The target was a two-component response regulator from Bacteroidota, possibly a single domain of it.

Target sequence: MKKILLVDDEPNIIMALEYTLRKNNYNIFIARDGEEAILLSEKLQPDLIILDIMMPKVDGYEVLEYLRQHETLKYTTQTIIISAKQKETDVQKALSLGAKEYIKKPFSMKKLLNTVTDLLTPNQ

Starting minibinder: MKEFTKKQLINLLIFLMKMYADYYLDEDASEKFRKEVKKEIKKLVNKKAKNLSYGDLVEEVFGDNDDMQDDVLEVIDKVKKKNKLN

Predicted starting complex, target first:
Amino acid sequence: MKKILLVDDEPNIIMALEYTLRKNNYNIFIARDGEEAILLSEKLQPDLIILDIMMPKVDGYEVLEYLRQHETLKYTTQTIIISAKQKETDVQKALSLGAKEYIKKPFSMKKLLNTVTDLLTPNQ
Amino acid sequence: MKEFTKKQLINLLIFLMKMYADYYLDEDASEKFRKEVKKEIKKLVNKKAKNLSYGDLVEEVFGDNDDMQDDVLEVIDKVKKKNKLN
Repeated sequence: MKKILLVDDEPNIIMALEYTLRKNNYNIFIARDGEEAILLSEKLQPDLIILDIMMPKVDGYEVLEYLRQHETLKYTTQTIIISAKQKETDVQKALSLGAKEYIKKPFSMKKLLNTVTDLLTPNQ
Repeated sequence: MKEFTKKQLINLLIFLMKMYADYYLDEDASEKFRKEVKKEIKKLVNKKAKNLSYGDLVEEVFGDNDDMQDDVLEVIDKVKKKNKLN
């Protein structure tokens, strides 16, 4: 069962993502800020992190930078960014830091699930 | 797996529609106009939800968002027209 770490401080987003992904047989863990995300990434070594950029304390760019420089997680953990930031420079910054996908808010749970499935499911 | 209550589904639908409203509203839209749109979204969802089954609400929240987006755009247009007449 693939491990997914959800990183967002918005309870409604977390509730919807957790429901959608658990229903599709993913093992879900939750961090409410970037500091907790880093801690849980070390402990859990998730297969995927779904990461909001706009967070208190440690933001999503800082989490991406941490993962990019990490000895093992940089090879084992994929990252999807979800963000209200719409500018192409924001998208390119996230991709340059190693994000696999960038999903702009607003998004449907169906689109999010399709993206997750494409990243975590070997070619079927 | 934990099931949502009908009230939780209604609140999620309102939240998602408010996100689409924030996306569609111009950067220079006044805070008063933004609040009016969000107020009308809440009214629309509560009225609509009275006639929807639990399964229909699940589809509204977790399905594709075409109807949700159309409803948001209609609310924005309605509030714009109302404000123009004043």

All structures and binding effects here were predicted rather than measured, and may be mistaken.

The first trial changed binder Tyr20→Trp, and predicted binding was stronger. Both rings, on the binder's first helix, rested against target Pro106, so the larger tryptophan may simply have covered the proline better. This design became the reference, the best so far and the base for further changes.

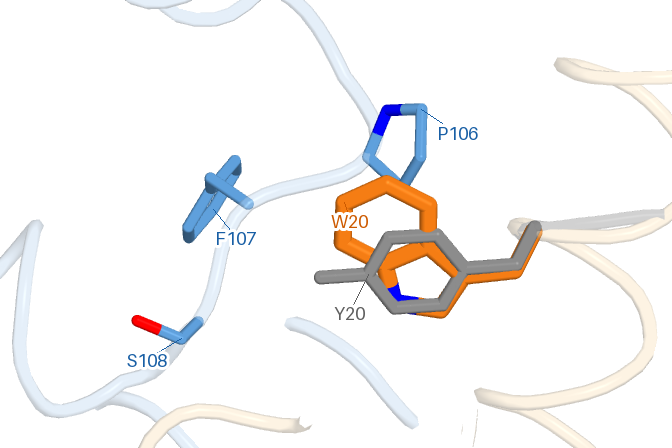
Tyr20→Trp beside target Pro106, Phe107 and Ser108, with the old side chain gray, the new one orange and target residues blue. Each close-up shows one of several predicted models, with close polar atoms joined by dashes; the description keeps to bonds found in a majority of the models.

Gly63→Pro made a much poorer predicted binder and was dropped. The loop glycine had grazed target Ser108 and Lys110, whereas proline made no lasting contact, and neighboring binder Phe62 lost its hold on target Met109. Proline's rigid backbone probably distorted the loop.

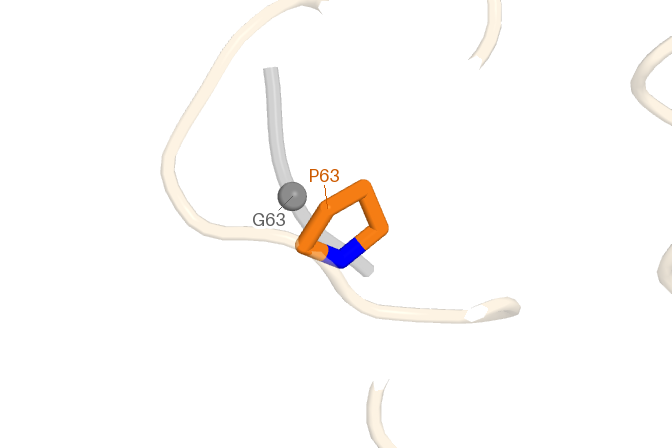
Gly63→Pro, with no target residue near enough to draw.

With Leu12→Val/Gly63→Ser, predicted affinity was much lower. In the first helix, position 12 traded target Asn12 for Met15 and Ala16, while the loop serine lost glycine's light contacts. Binder Gln8 reached target Met15, and binder Met1 left target Tyr19. Either change could have been responsible, and neither was kept.

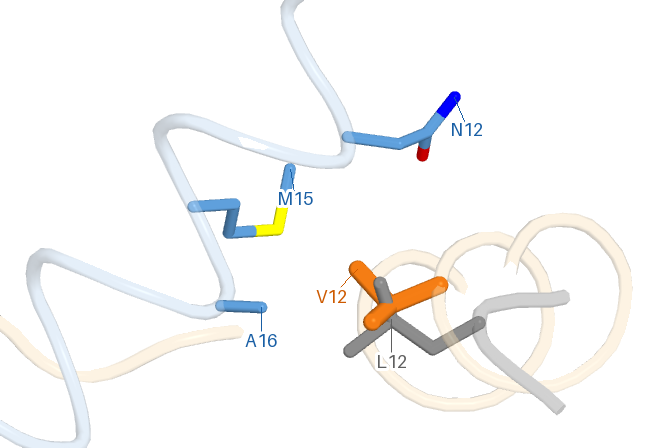
Leu12→Val with target Asn12, Met15 and Ala16.

Asp64→Arg greatly reduced predicted binding. The loop aspartate had brushed target Ser108 and Lys110; arginine held neither, and binder Phe62 again lost target Met109. Replacing a negative charge with a positive one near that lysine may have pushed the loop away.

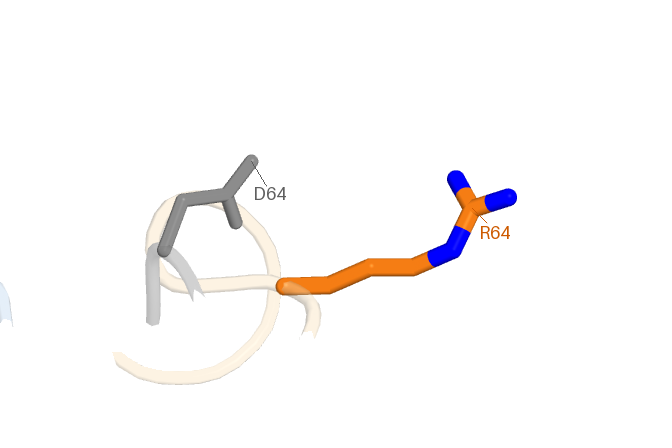
Asp64→Arg, with the old binder laid onto the new pose and no target residue within drawing range.

After Phe15→His, predicted binding was much weaker. The phenylalanine had reached from the first helix to target Glu10, Asn12 and Ile13, and with histidine the binder could not be placed reliably. A smaller, more polar ring was apparently a poor substitute.

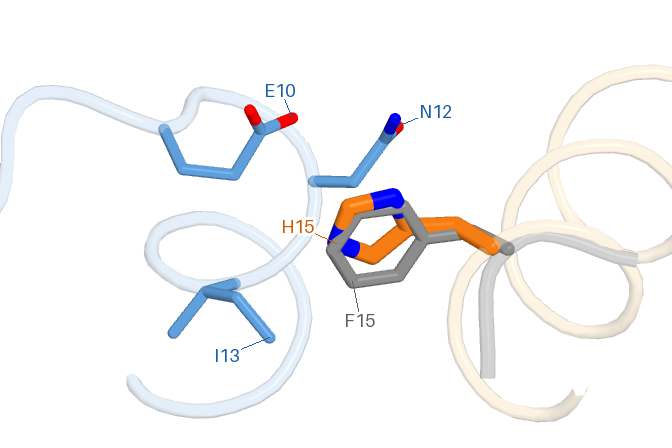
Phe15→His beside target Glu10, Asn12 and Ile13.

Leu12→Ile gave much lower predicted affinity. The side chain's contact moved from target Asn12 to Met15. Isoleucine matches leucine in size but branches closer to the backbone, which suggested that shape mattered here.

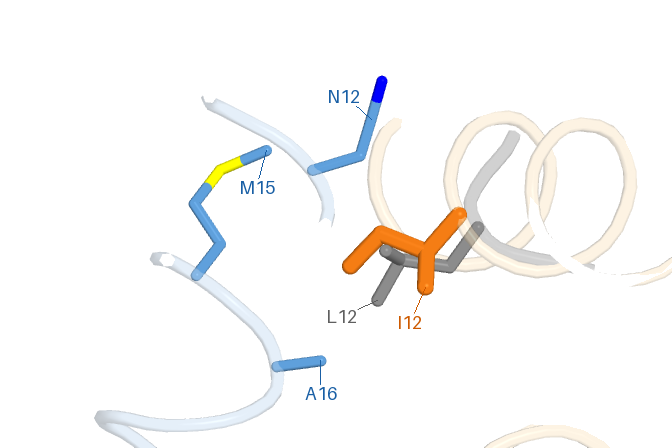
Leu12→Ile with target Asn12, Met15 and Ala16.

Asn65→Val left predicted binding about unchanged, so the reference kept asparagine. Both side chains lay against target Ser108, and this loop contact did not seem to need a polar group.

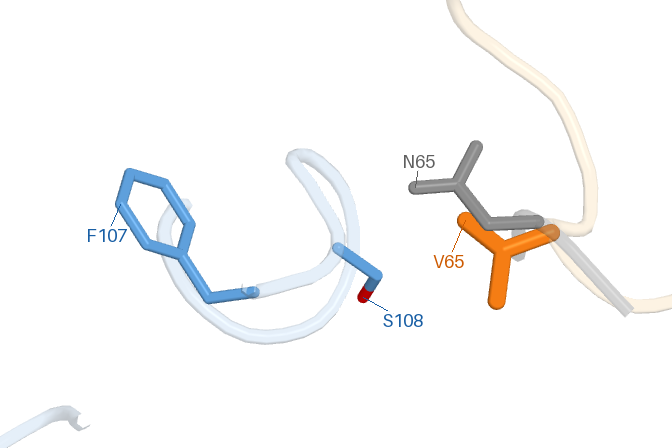
Asn65→Val near target Phe107 and Ser108.

The Phe15→Ala design was a far poorer predicted binder. Its position on the target was uncertain, as with histidine. A lone methyl group presumably could not replace the ring that had spanned target Glu10, Asn12 and Ile13.

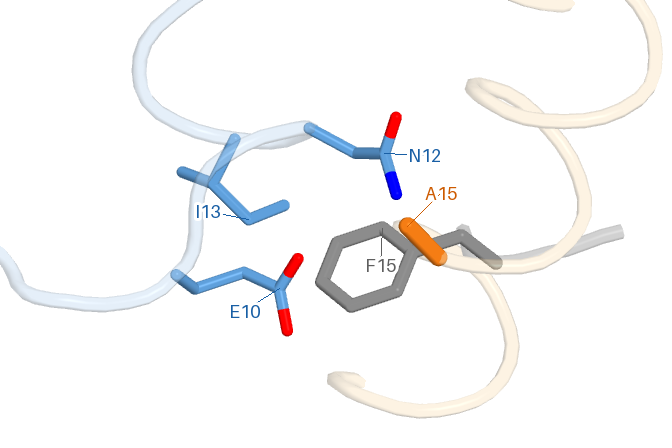
Phe15→Ala beside target Glu10, Asn12 and Ile13.

Leu16→Phe improved predicted binding. The leucine, also in the first helix, had made no consistent contact, but phenylalanine reached target Ile13, Ala16 and Met109. The larger side chain likely filled unused space over this hydrophobic patch. It joined Trp20 in the reference.

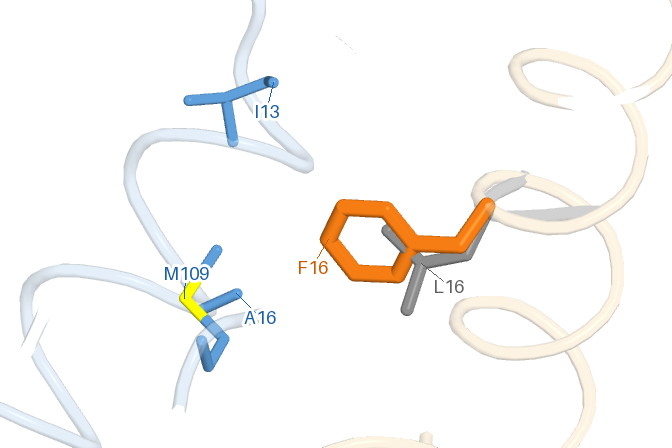
Leu16→Phe with target Ile13, Ala16 and Met109.

Phe4→Asp made predicted binding much weaker. From the binder's N-terminal loop, phenylalanine had leaned on target Met15 and Tyr19, and aspartate engaged neither. Binder Met1 also lost target Lys23, although binder Leu12 picked up target Met15. A short, charged side chain was probably ill suited to this largely nonpolar surface.

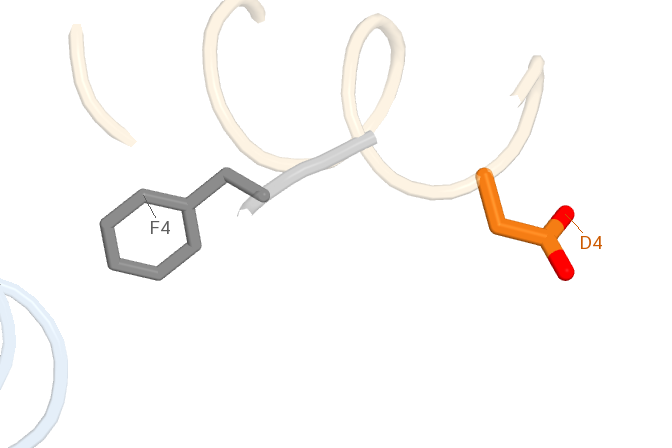
Phe4→Asp, with the old binder overlaid on the new pose and no target residue close enough to show.

With Asn65→His, predicted affinity stayed about level, and the change was not kept. Histidine touched target Ser108 just as asparagine and valine had. A new contact between binder Trp20 and target Phe107 brought no clear benefit.

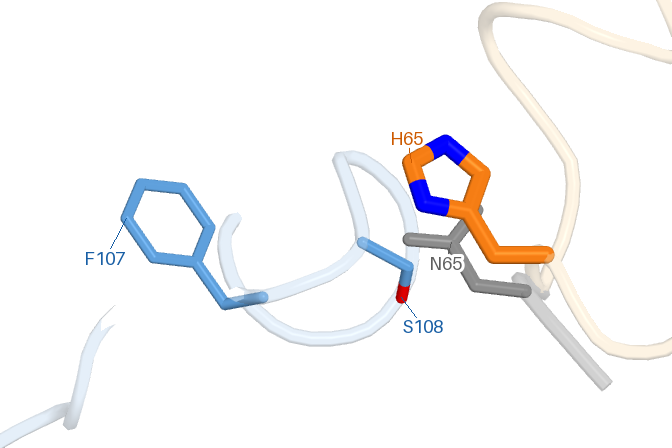
Asn65→His near target Phe107 and Ser108.

Phe15→Lys reduced predicted binding. Of the ring's contacts, the flexible, charged lysine retained only a glancing one with target Asn12. Its neighbors shifted too: binder Phe4 lost target Met15, binder Leu12 moved from target Asn12 to Met15, and binder Phe16 exchanged target Met109 for Asn12 and Met15. The ring may therefore have helped seat the whole helix.

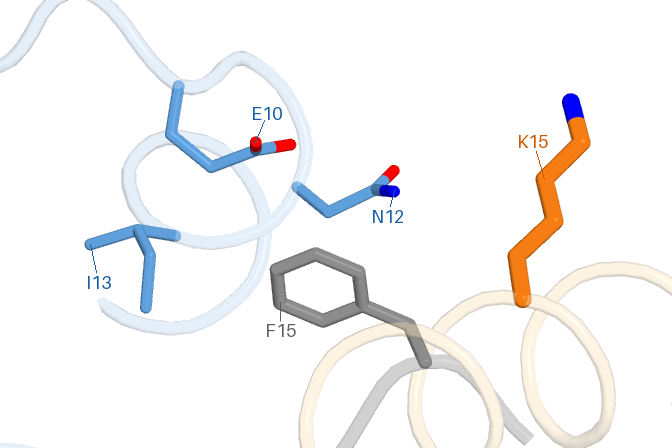
Phe15→Lys beside target Glu10, Asn12 and Ile13.

Leu12→Thr produced a much poorer predicted binder. Where leucine had rested on target Asn12, threonine formed a hydrogen bond to it and also touched target Met15. Binder Trp20 and Val58 gained target Phe107 and Tyr19, respectively, but binder Phe16 and Phe62 both lost target Met109. Like valine and isoleucine, threonine branches next to the backbone, a shape that may have fitted this helix position badly despite the hydrogen bond.

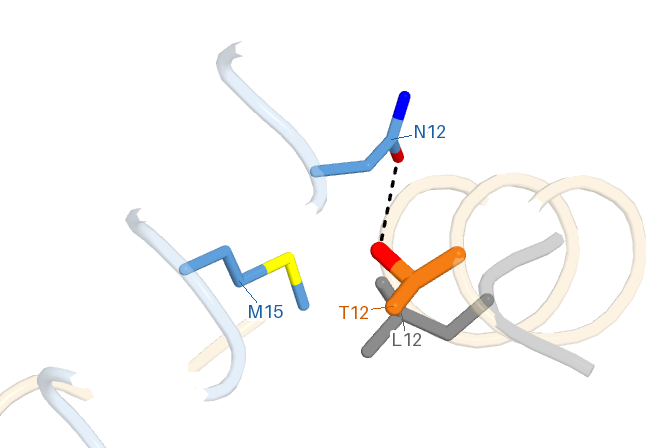
Leu12→Thr with target Asn12 and Met15.

Met19→Glu gave higher predicted affinity and entered the reference. This first-helix methionine had lain against target Ile13, Lys105 and Pro106, whereas glutamate only skimmed Pro106. Binder Trp20 gained target Phe107, but that had happened before without an improvement, so the contacts did not explain the result. Longer-range attraction to target Lys105 was possible, though no salt bridge appeared.

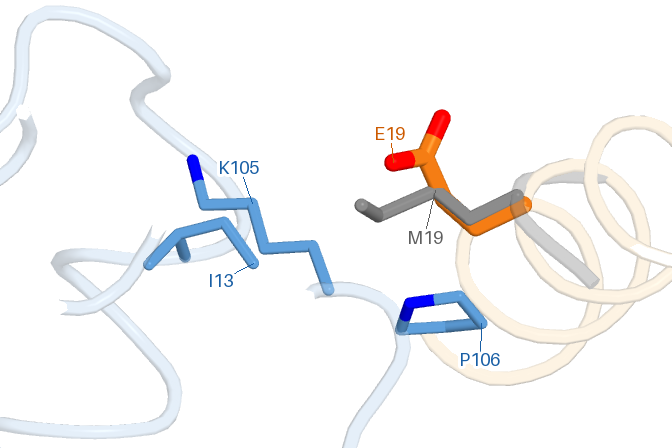
Met19→Glu near target Ile13, Lys105 and Pro106.

For Met1→Val/Val72→Ala, predicted binding was stronger, and both changes were carried forward. The N-terminal valine kept methionine's contacts with target Tyr19, Arg22 and Lys23, while position 72, in the fourth helix, had no stable target contact before or after. Binder Glu3 now settled against target Tyr19 and formed a salt bridge with target Lys23. That may have provided the gain, but neither change was tested alone.

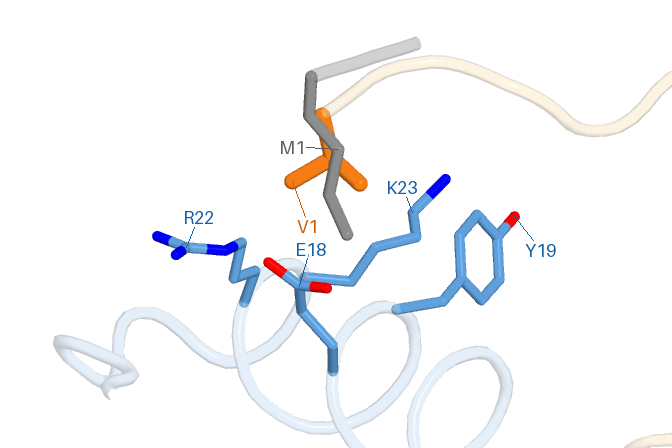
Met1→Val with target Glu18, Tyr19, Arg22 and Lys23.

Phe4→Leu left predicted binding essentially the same, and phenylalanine stayed. Leucine preserved the contacts with target Met15 and Tyr19. Binder Gln8 and Leu12 gained target Met15 and Ala16, respectively, while binder Glu3 no longer lay against target Tyr19. Taken with the aspartate trial, this suggested that position 4 needed hydrophobic bulk but not necessarily a ring.

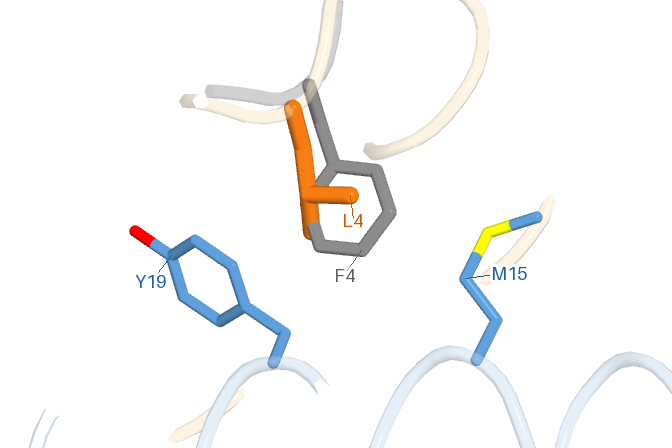
Phe4→Leu beside target Met15 and Tyr19.

Leu12→Ile, repeated on the updated reference, lowered predicted affinity. Leucine's contact with target Asn12 gave way to faint ones with Asn12 and Met15, and binder Phe16 lost target Met109. Branching near the backbone again seemed a poor fit.

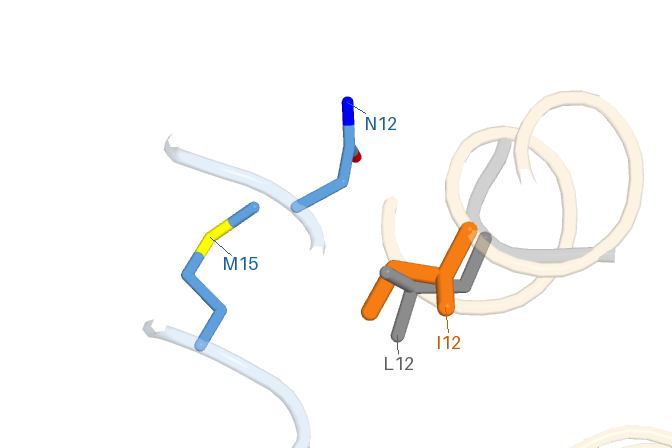
Leu12→Ile with target Asn12 and Met15.

The best design overall carried Met1→Val/Leu16→Phe/Met19→Glu/Tyr20→Trp/Val72→Ala. It was a far better predicted binder than the starting design, with a confidently modelled interface.

Final minibinder: VKEFTKKQLINLLIFFMKEWADYYLDEDASEKFRKEVKKEIKKLVNKKAKNLSYGDLVEEVFGDNDDMQDDALEVIDKVKKKNKLN

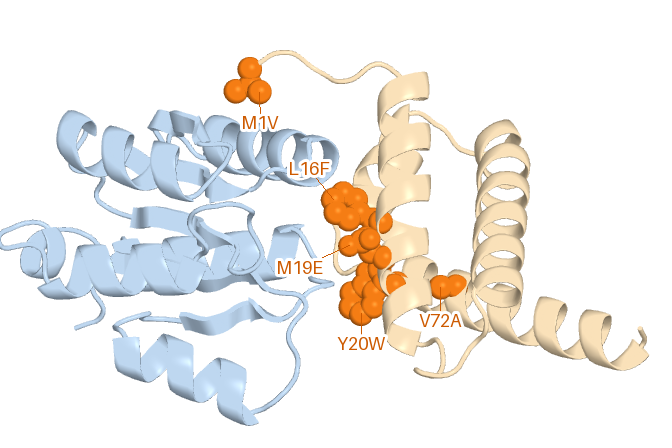
The whole final complex, with the target pale blue, the binder pale orange and side chains that differ from the start as orange spheres.

Against this target, the predictions favored large hydrophobic side chains along the binder's first helix: Phe15 across target Glu10, Asn12 and Ile13, Phe16 on target Ala16 and Met109, and Trp20 on target Pro106 and Phe107, with binder Tyr23 sharing the proline. Leucine did best at position 12, against target Asn12, and glutamate was preferred to methionine at position 19. Near the N-terminus, they favored phenylalanine or leucine at position 4 against target Met15 and Tyr19, accompanied by binder Val1 and Glu3 around target Tyr19 and Lys23. Binder Phe62, in the third helix, spanned target Ala16, Tyr19 and Met109, while position 65 accepted asparagine, valine or histidine.

The predictions argued against smaller or more polar replacements for binder Phe15, branching next to the backbone at position 12, aspartate at 4, proline at 63 and arginine at 64. Several poorer predicted binders pulled Phe16 or Phe62 off target Met109, so keeping that methionine covered looked worthwhile.